# Side-chain edits to a minibinder against an unannotated Actinomycetes protein

A phenylalanine ends the target chain and marks one extremity of a binding site built mostly from β-strands. The target is an unannotated protein from an Actinomycetes bacterium, possibly a single domain of it, and the binder is a 79-residue minibinder. All structures and outcomes described here were computed, and none was measured.

Target sequence: MGLSPAAEIVEIERVRTLDGLPTAVQTLCFPARLVPGLERVGLEDVSLYELLYSTYEIKPARCDYTLQAERAEILVAQHLEIDEGAPVLVGRERTVDGDERVICVGRIVHRGDAYRFTASLYRF

Starting binder sequence: MTKKEIVTIAVLAASLIAIDRSEDGKDFEKDANMTVDGHHLKVKMHVTVHPEDGTLDLIVIIKDENDGDRWLALVTVSH

Predicted starting complex, target first:
Amino acid sequence: MGLSPAAEIVEIERVRTLDGLPTAVQTLCFPARLVPGLERVGLEDVSLYELLYSTYEIKPARCDYTLQAERAEILVAQHLEIDEGAPVLVGRERTVDGDERVICVGRIVHRGDAYRFTASLYRF
Amino acid sequence: MTKKEIVTIAVLAASLIAIDRSEDGKDFEKDANMTVDGHHLKVKMHVTVHPEDGTLDLIVIIKDENDGDRWLALVTVSH
């Protein structure tokens, strides 16, 4: 007995773009009680962070993050316009507010070739 | 893994977090906890967003909580 609590979660999927080219697939899950109506908002041109702050008064404080290289599965490859099996970087995050309440859980799949990173590292 | 490799991976992860968060074009700071090769890292980043040319500059402080090592990374992200 008992129903799945899936109705207690709002799931958002976005394809991030740079100059019209898809660069990442973002999947975010929120407790539904924190974000009433979010599932009906058109997010293609909206800063999600700003919406969470301004509309829902959510102030993220910390993110627990993992990163792993993977090969693109078929649906991810279709969203990103890359070949199935192409290299991707998968980030998984858990975001909490100042009271350590979980506000969001996310999975972001980045094309392996979307960005160039240049760094200088210093031990101190 | 070597410590330099561990820190490099954390810097890459911080840079990806910064890219994801930078959509509103504003500078920001962010804290993250990461685990790389069994090392628990506290990561603090200050991100300067340059919407004119689409680049980010990061100052990243990494503390390895296993042994107290501290690292600074100065990062540029471009496309």

In the starting model, the binder's first helix lay against target residues Y65, L67 and F117. Its first strand paired with the target at C63 and Y65, and its fourth strand ran along the target from R116 to the terminal F124. Every edit below is to the binder.

## 1. L16I + L72R

Binder L16, in the helix, packed against target L67, L89, H110 and F117. Binder L72 paired with the backbone of target Y122 and touched Y122 and F124. The variant was predicted to underperform the starting design.

No reliable binding mode emerged. Isoleucine may have fitted the helix site poorly, or arginine may have put a charge where the aromatic rings favored a hydrocarbon.

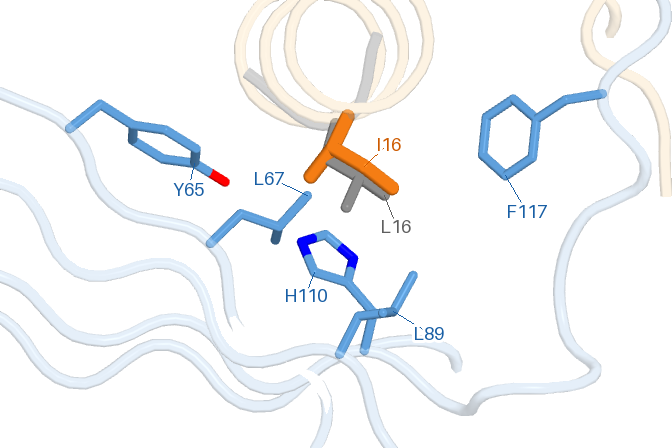
L16I is shown with target Y65, L67, L89, H110 and F117; in the close-ups, old side chains are gray, new ones orange and target residues blue. These views use one predicted model apiece and draw its polar contacts as dashes; the text goes by what most predictions agree on, which may be fewer bonds.

## 2. R70G + V75D

On the fourth strand, binder R70 lay against target F124 and shared backbone hydrogen bonds with it, while binder V75 touched target A119. Predicted binding worsened.

The complex could not be modelled with confidence. Glycine and aspartate both favor β-structure weakly, so either could have loosened the pairing strand.

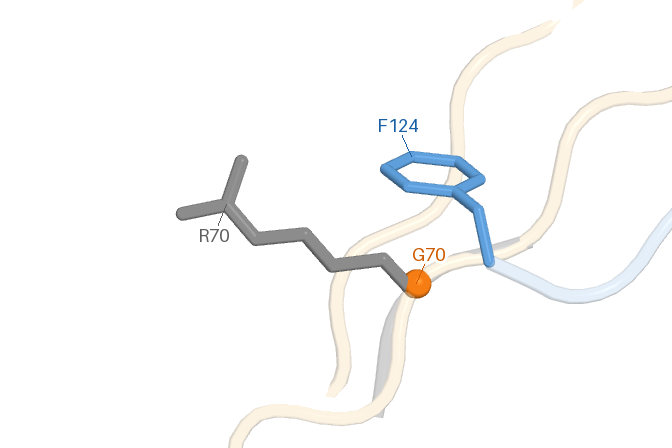
R70G is shown beside target F124.

## 3. L12I + A13Y

In the helix, binder L12 contacted target L67 and F117, and binder A13 contacted target Y65. In silico, these edits lowered affinity.

The binder's placement became uncertain. Tyrosine may have been too large for the space alanine occupied, although β-branched isoleucine could also have disturbed the helix.

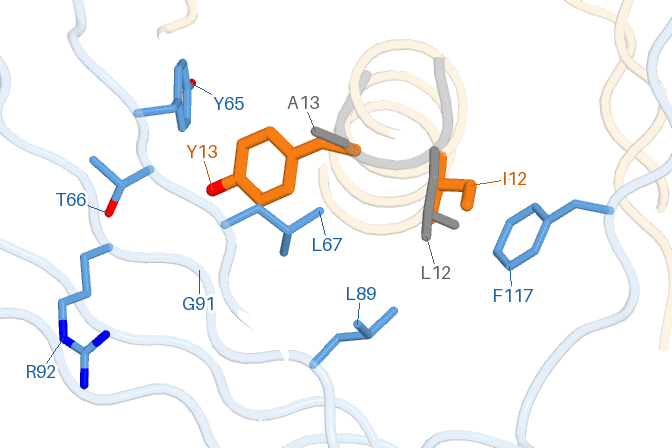
A13Y and L12I are shown with target residues including Y65, L67, L89 and F117.

## 4. S15Y + L74V

Binder S15 touched target F117 from the helix. Binder L74 paired with the backbone of target S120 and rested on Y122. With both edits in place, the binder was expected to bind more loosely.

There was no dependable model to inspect. Crowding by the tyrosine and the shorter reach of valine were both plausible causes. The starting design remained the best so far.

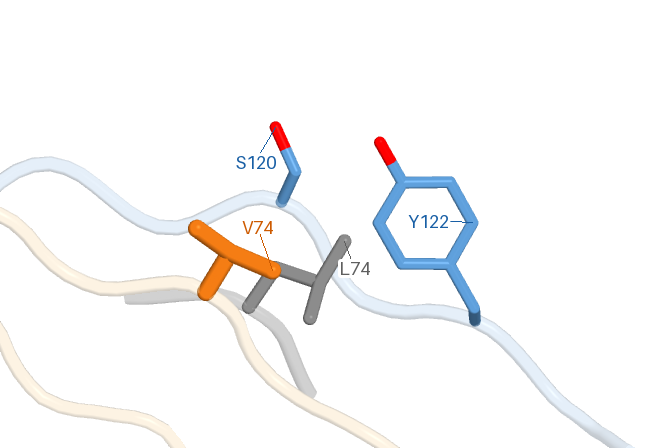
L74V is shown with target S120 and Y122.

## 5. K30F + T55S

Binder K30, on the first strand, touched only target C63. Binder T55, on the third strand, had no persistent target contact. The variant was predicted to outperform the best design so far by a wide margin.

F30 spread across target P60, A61, R62 and C63, whereas S55 still made no lasting contact. A broad, flat ring probably covered this stretch better than a flexible lysine, although the two edits were not separated. Both were carried forward.

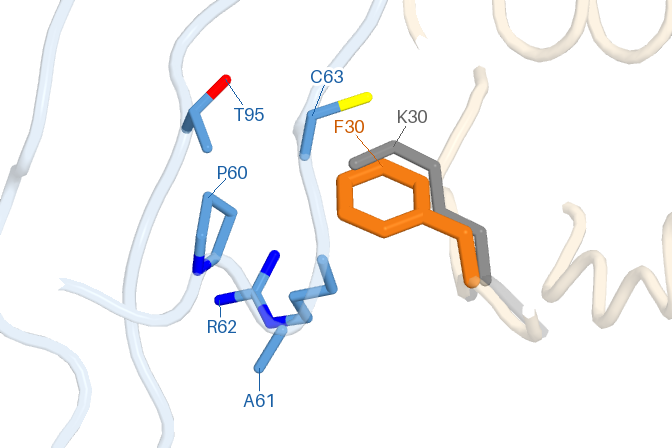
K30F is shown with target P60, A61, R62, C63 and T95.

## 6. I9E + S78T

Binder I9, in the helix, had no stable contact with the target, and binder S78 paired with the backbone of target R116. Predicted binding improved.

E9 only grazed target L67, T78 kept the backbone pairing, and binder A13 gained a contact with target L67. The helix may have settled a little differently, and threonine suits a strand, but the contacts did not clearly explain the gain. Both edits were retained in the best design so far.

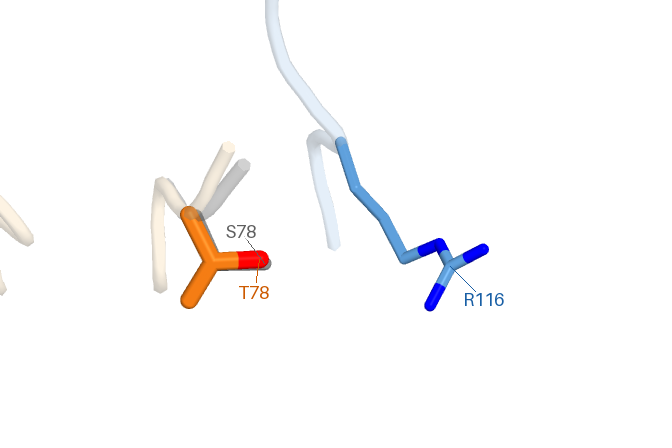
S78T is shown beside target R116.

## 7. E23W + D31A

Binder E23, in the loop after the helix, formed salt bridges with target R14 and R16 and touched S47. Binder D31, on the first strand, paired with the backbone of target A61 and C63 and lay against R62. Computed affinity fell sharply.

No credible complex was obtained. Tryptophan could not replace the salt bridges, and alanine offered target R62 less surface, so either edit could have contributed.

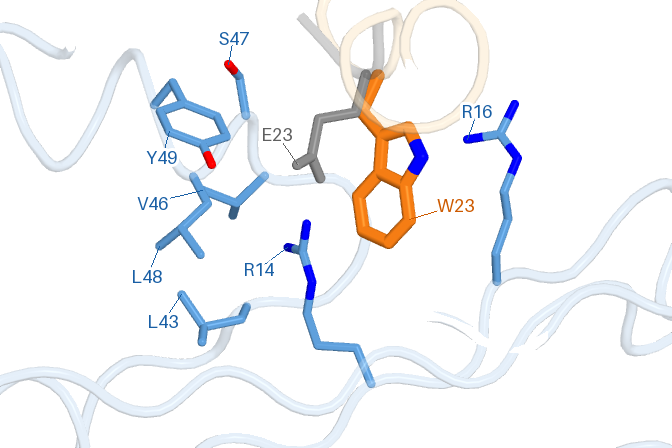
E23W is shown with nearby target residues, including R14, R16 and S47.

## 8. A13L + N33H

Binder A13 sat against target Y65 and L67, and binder N33 made backbone hydrogen bonds with target C63 and Y65. Carrying these edits, the binder was predicted to bind much more loosely.

L13 touched only target Y65, and H33 had no persistent contact. Binder L16 lost target L89, binder R21 lost its salt bridge to target E93, and binder D20 changed partners. The loss of backbone pairing suggested that one or both larger side chains had shifted the binder.

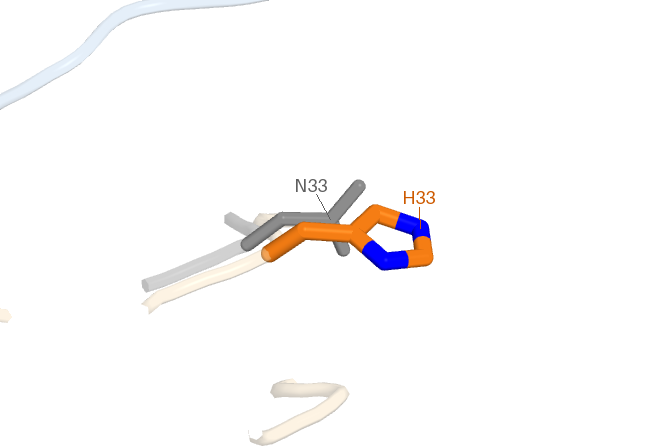
N33H is shown with the old binder laid onto the new pose, and no target residue is close enough to be drawn.

## 9. F30Q + T78S

Binder F30 covered target P60 through C63, and binder T78 paired with target R116. In the prediction, the variant fell far short of the best design so far.

S78 preserved the pairing, but Q30 made no stable contact. Binder D31 also lost its backbone bond to target A61, and binder R21 its hydrogen bond to target T95. Removal of the ring was the likelier cause, since it appeared to support the neighboring strand pairing.

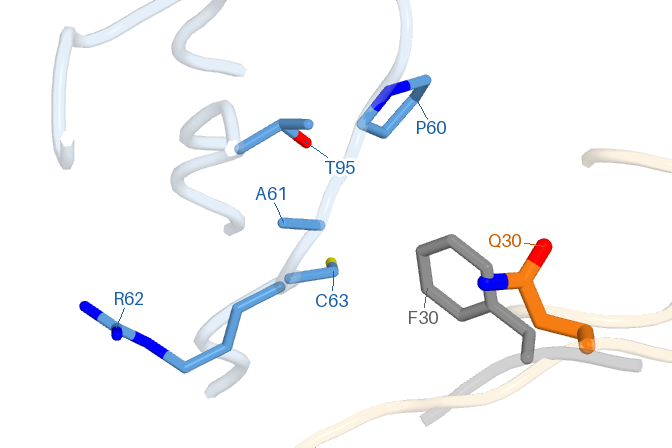
F30Q is shown with target P60, A61, R62, C63 and T95.

## 10. R70K + T78S

Binder R70 and T78 paired with target F124 and R116 at opposite ends of the fourth strand, with R70 also lying against F124. Predicted binding held about steady.

K70 and S78 reproduced these contacts, probably because the hydrogen bonds came from the backbone. The result suggested that T78S cost little and further implicated F30Q in variant 9. Neither edit was kept.

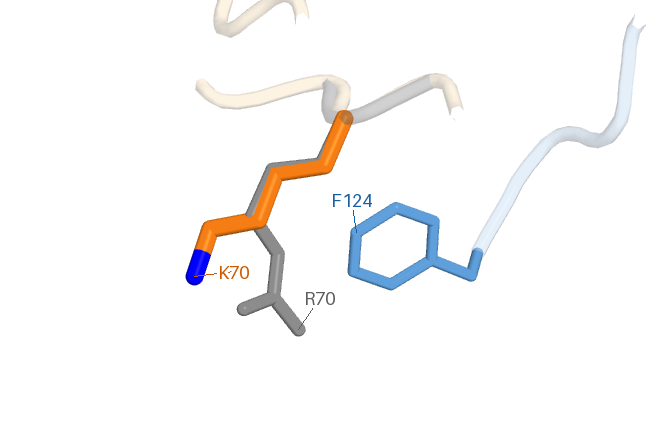
R70K is shown beside target F124.

## 11. F30A + T78S

The edits replaced the binder's ring over target P60 through C63 and its threonine opposite target R116. In silico, affinity dropped steeply.

A30 had no lasting contact, and binder R21 again lost target T95, while S78 stayed paired. Because T78S had been tolerated in variant 10, the loss most likely arose from a methyl group's inability to cover the surface that phenylalanine had.

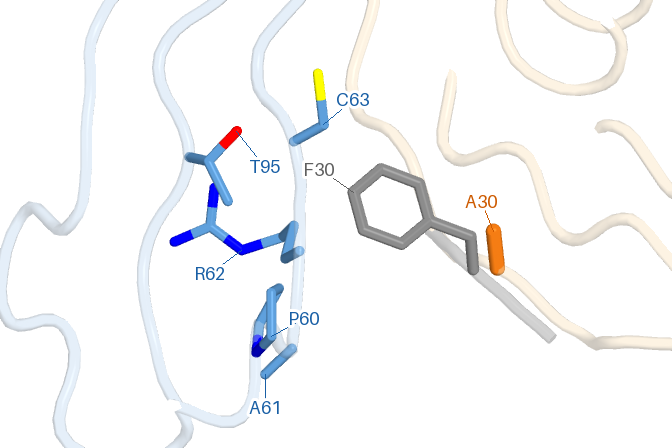
F30A is shown with target P60, A61, R62, C63 and T95.

## 12. E23P + D24Q

In the binder's loop, E23 bridged target R14 and R16, while D24 lay near the like-charged target E50. With these edits, the binder was expected to bind far more weakly.

P23 only brushed target S47 and E50, and Q24 made no persistent contact. Binder D31 lost its bond to target A61, and binder M34 lost target Y65. Any relief of repulsion was probably outweighed by the missing salt bridges or by proline's constraint on the loop.

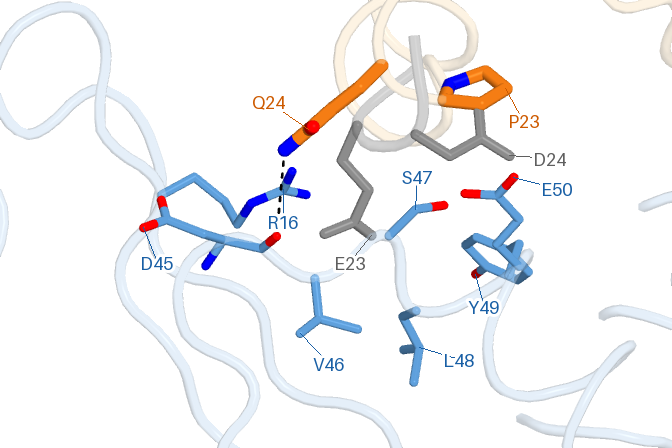
E23P and D24Q are shown with target residues including R16, S47 and E50.

## 13. R70Y + V77A

On the fourth strand, binder R70 paired with and touched target F124, and binder V77 contacted target Y115 and F117. The variant was predicted to roughly match the best design so far.

Y70 kept both interactions with target F124, while A77 touched only F117. Position 70 apparently accepted different large side chains, and the Y115 contact seemed dispensable, although opposing effects could have cancelled. The edits were not carried forward.

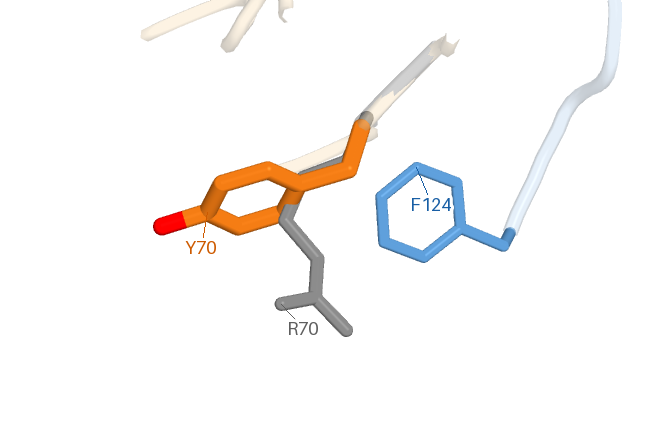
R70Y is shown beside target F124.

## 14. W71I + T76L

Binder W71 spanned target L121, Y122 and R123, and binder T76 paired with the backbone of target T118. Predicted binding worsened greatly.

The binder could no longer be placed reliably. Isoleucine lacks the broad face of tryptophan, and leucine favors strands less than threonine does, so either change might have weakened the fourth strand's hold.

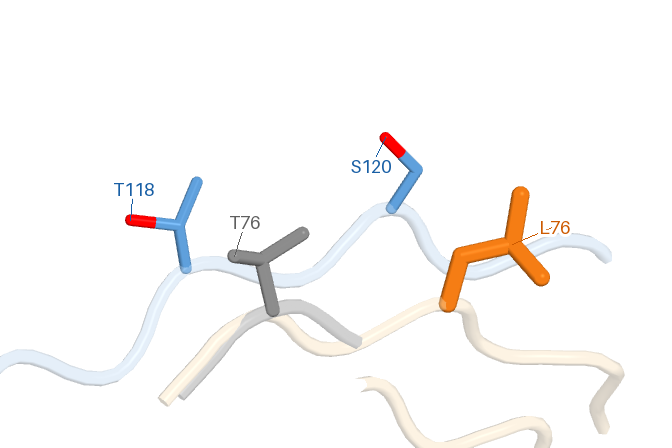
T76L is shown with target T118 and S120, with the variant laid onto the earlier design's pose.

## 15. L12M + F30Y

Binder L12 touched target L67 from the helix, and binder F30 lay over target P60 through C63. Computed affinity was essentially unchanged.

M12 kept the L67 contact. Y30 covered the same stretch as phenylalanine and added a hydrogen bond to the backbone of target R62, while binder R21 lost its links to target E93 and T95. Either aromatic ring thus appeared adequate. The best design so far was unchanged.

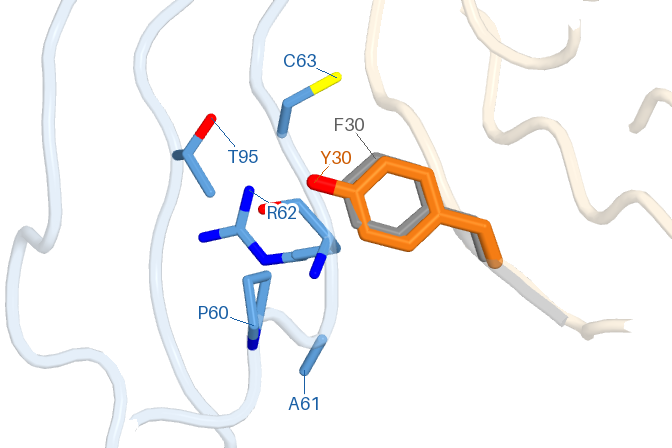
F30Y is shown with target P60, A61, R62, C63 and T95.

## 16. K4Y + F30L

Binder K4, early in the helix, made only marginal contact with target L121, whereas binder F30 engaged target P60 through C63. Once edited, the binder was predicted to bind much less tightly.

Y4 remained marginal, and L30 merely skimmed target A61, R62 and C63. Binder D31 lost its bond to target A61, and binder M34 lost target Y65. Although K4Y could have contributed, position 30 seemed to need a flat ring and not simply a hydrophobic group.

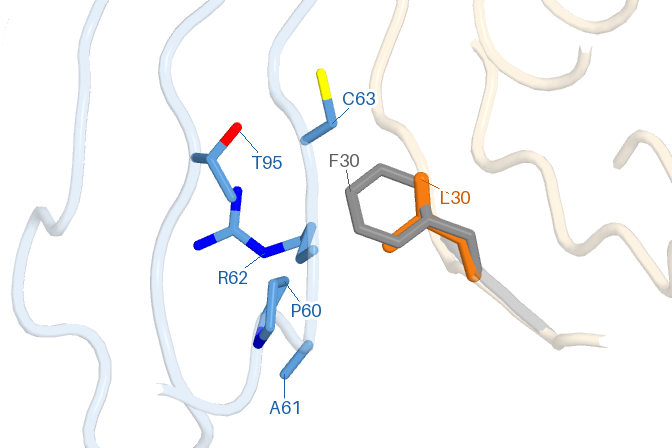
F30L is shown with target P60, A61, R62, C63 and T95.

## 17. R21V + E23D

Binder R21, at the end of the helix, lay on target Y49, formed a salt bridge with E93 and hydrogen-bonded to T95. Binder E23 bridged target R14 and R16. The variant was predicted to underperform the best design so far by a large margin.

V21 retained only the Y49 contact, D23 kept both salt bridges, and binder F30 lost target P60 and A61. R21's polar links had also vanished in variant 15 without a net penalty, so their loss alone was an incomplete explanation. Valine's weak helix preference or aspartate's shorter reach may have displaced the nearby ring.

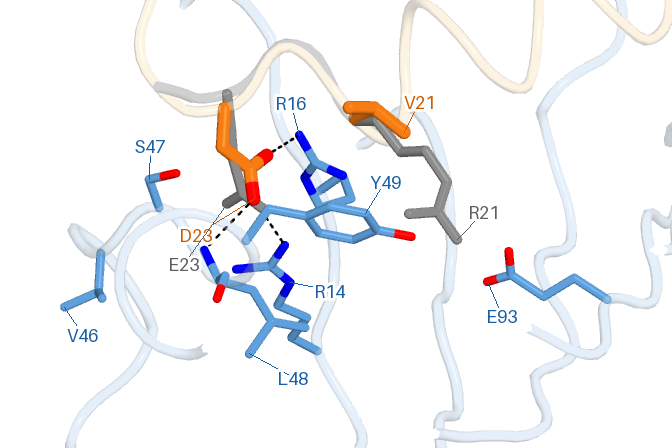
E23D and R21V are shown with target residues including R14, R16, Y49 and E93.

## Final design and what the predictions favored

The best design overall was variant 6, carrying I9E + K30F + T55S + S78T. It was predicted to bind far better than the start, and its interface was modelled with confidence.

Final binder sequence: MTKKEIVTEAVLAASLIAIDRSEDGKDFEFDANMTVDGHHLKVKMHVTVHPEDGSLDLIVIIKDENDGDRWLALVTVTH

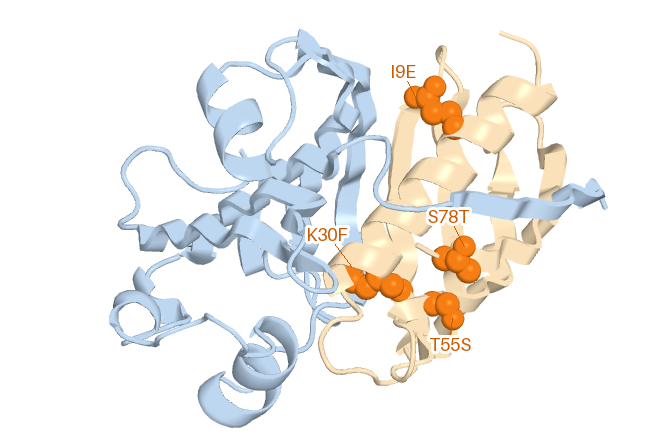
The whole final complex is shown with the target in pale blue, the binder in pale orange and side chains differing from the start as orange spheres.

The predictions most clearly favored phenylalanine or tyrosine at binder position 30, over target P60 through C63. Variants with glutamine, alanine or leucine there fared much worse. They also favored intact backbone pairing on both sides, through binder D31 and N33 on the first strand and positions 70, 72, 74, 76 and 78 on the fourth. Position 70 tolerated arginine, lysine or tyrosine, and position 78 serine or threonine.

The remaining preferences rested on paired edits and were less certain. The helix did best with leucine or methionine at 12, small residues at 13 and 15, and leucine at 16, facing target Y65, L67, L89 and F117. Binder W71, L72 and L74 supplied broad or hydrophobic side chains along the target's final residues. Binder E23 offered an acid to target R14 and R16, and binder R21 a long basic side chain to target E93. Overall, the predictions argued against adding bulk beneath the helix, placing glycine or aspartate in the paired stretch of the fourth strand, and removing the ring at 30 or the charge at 23.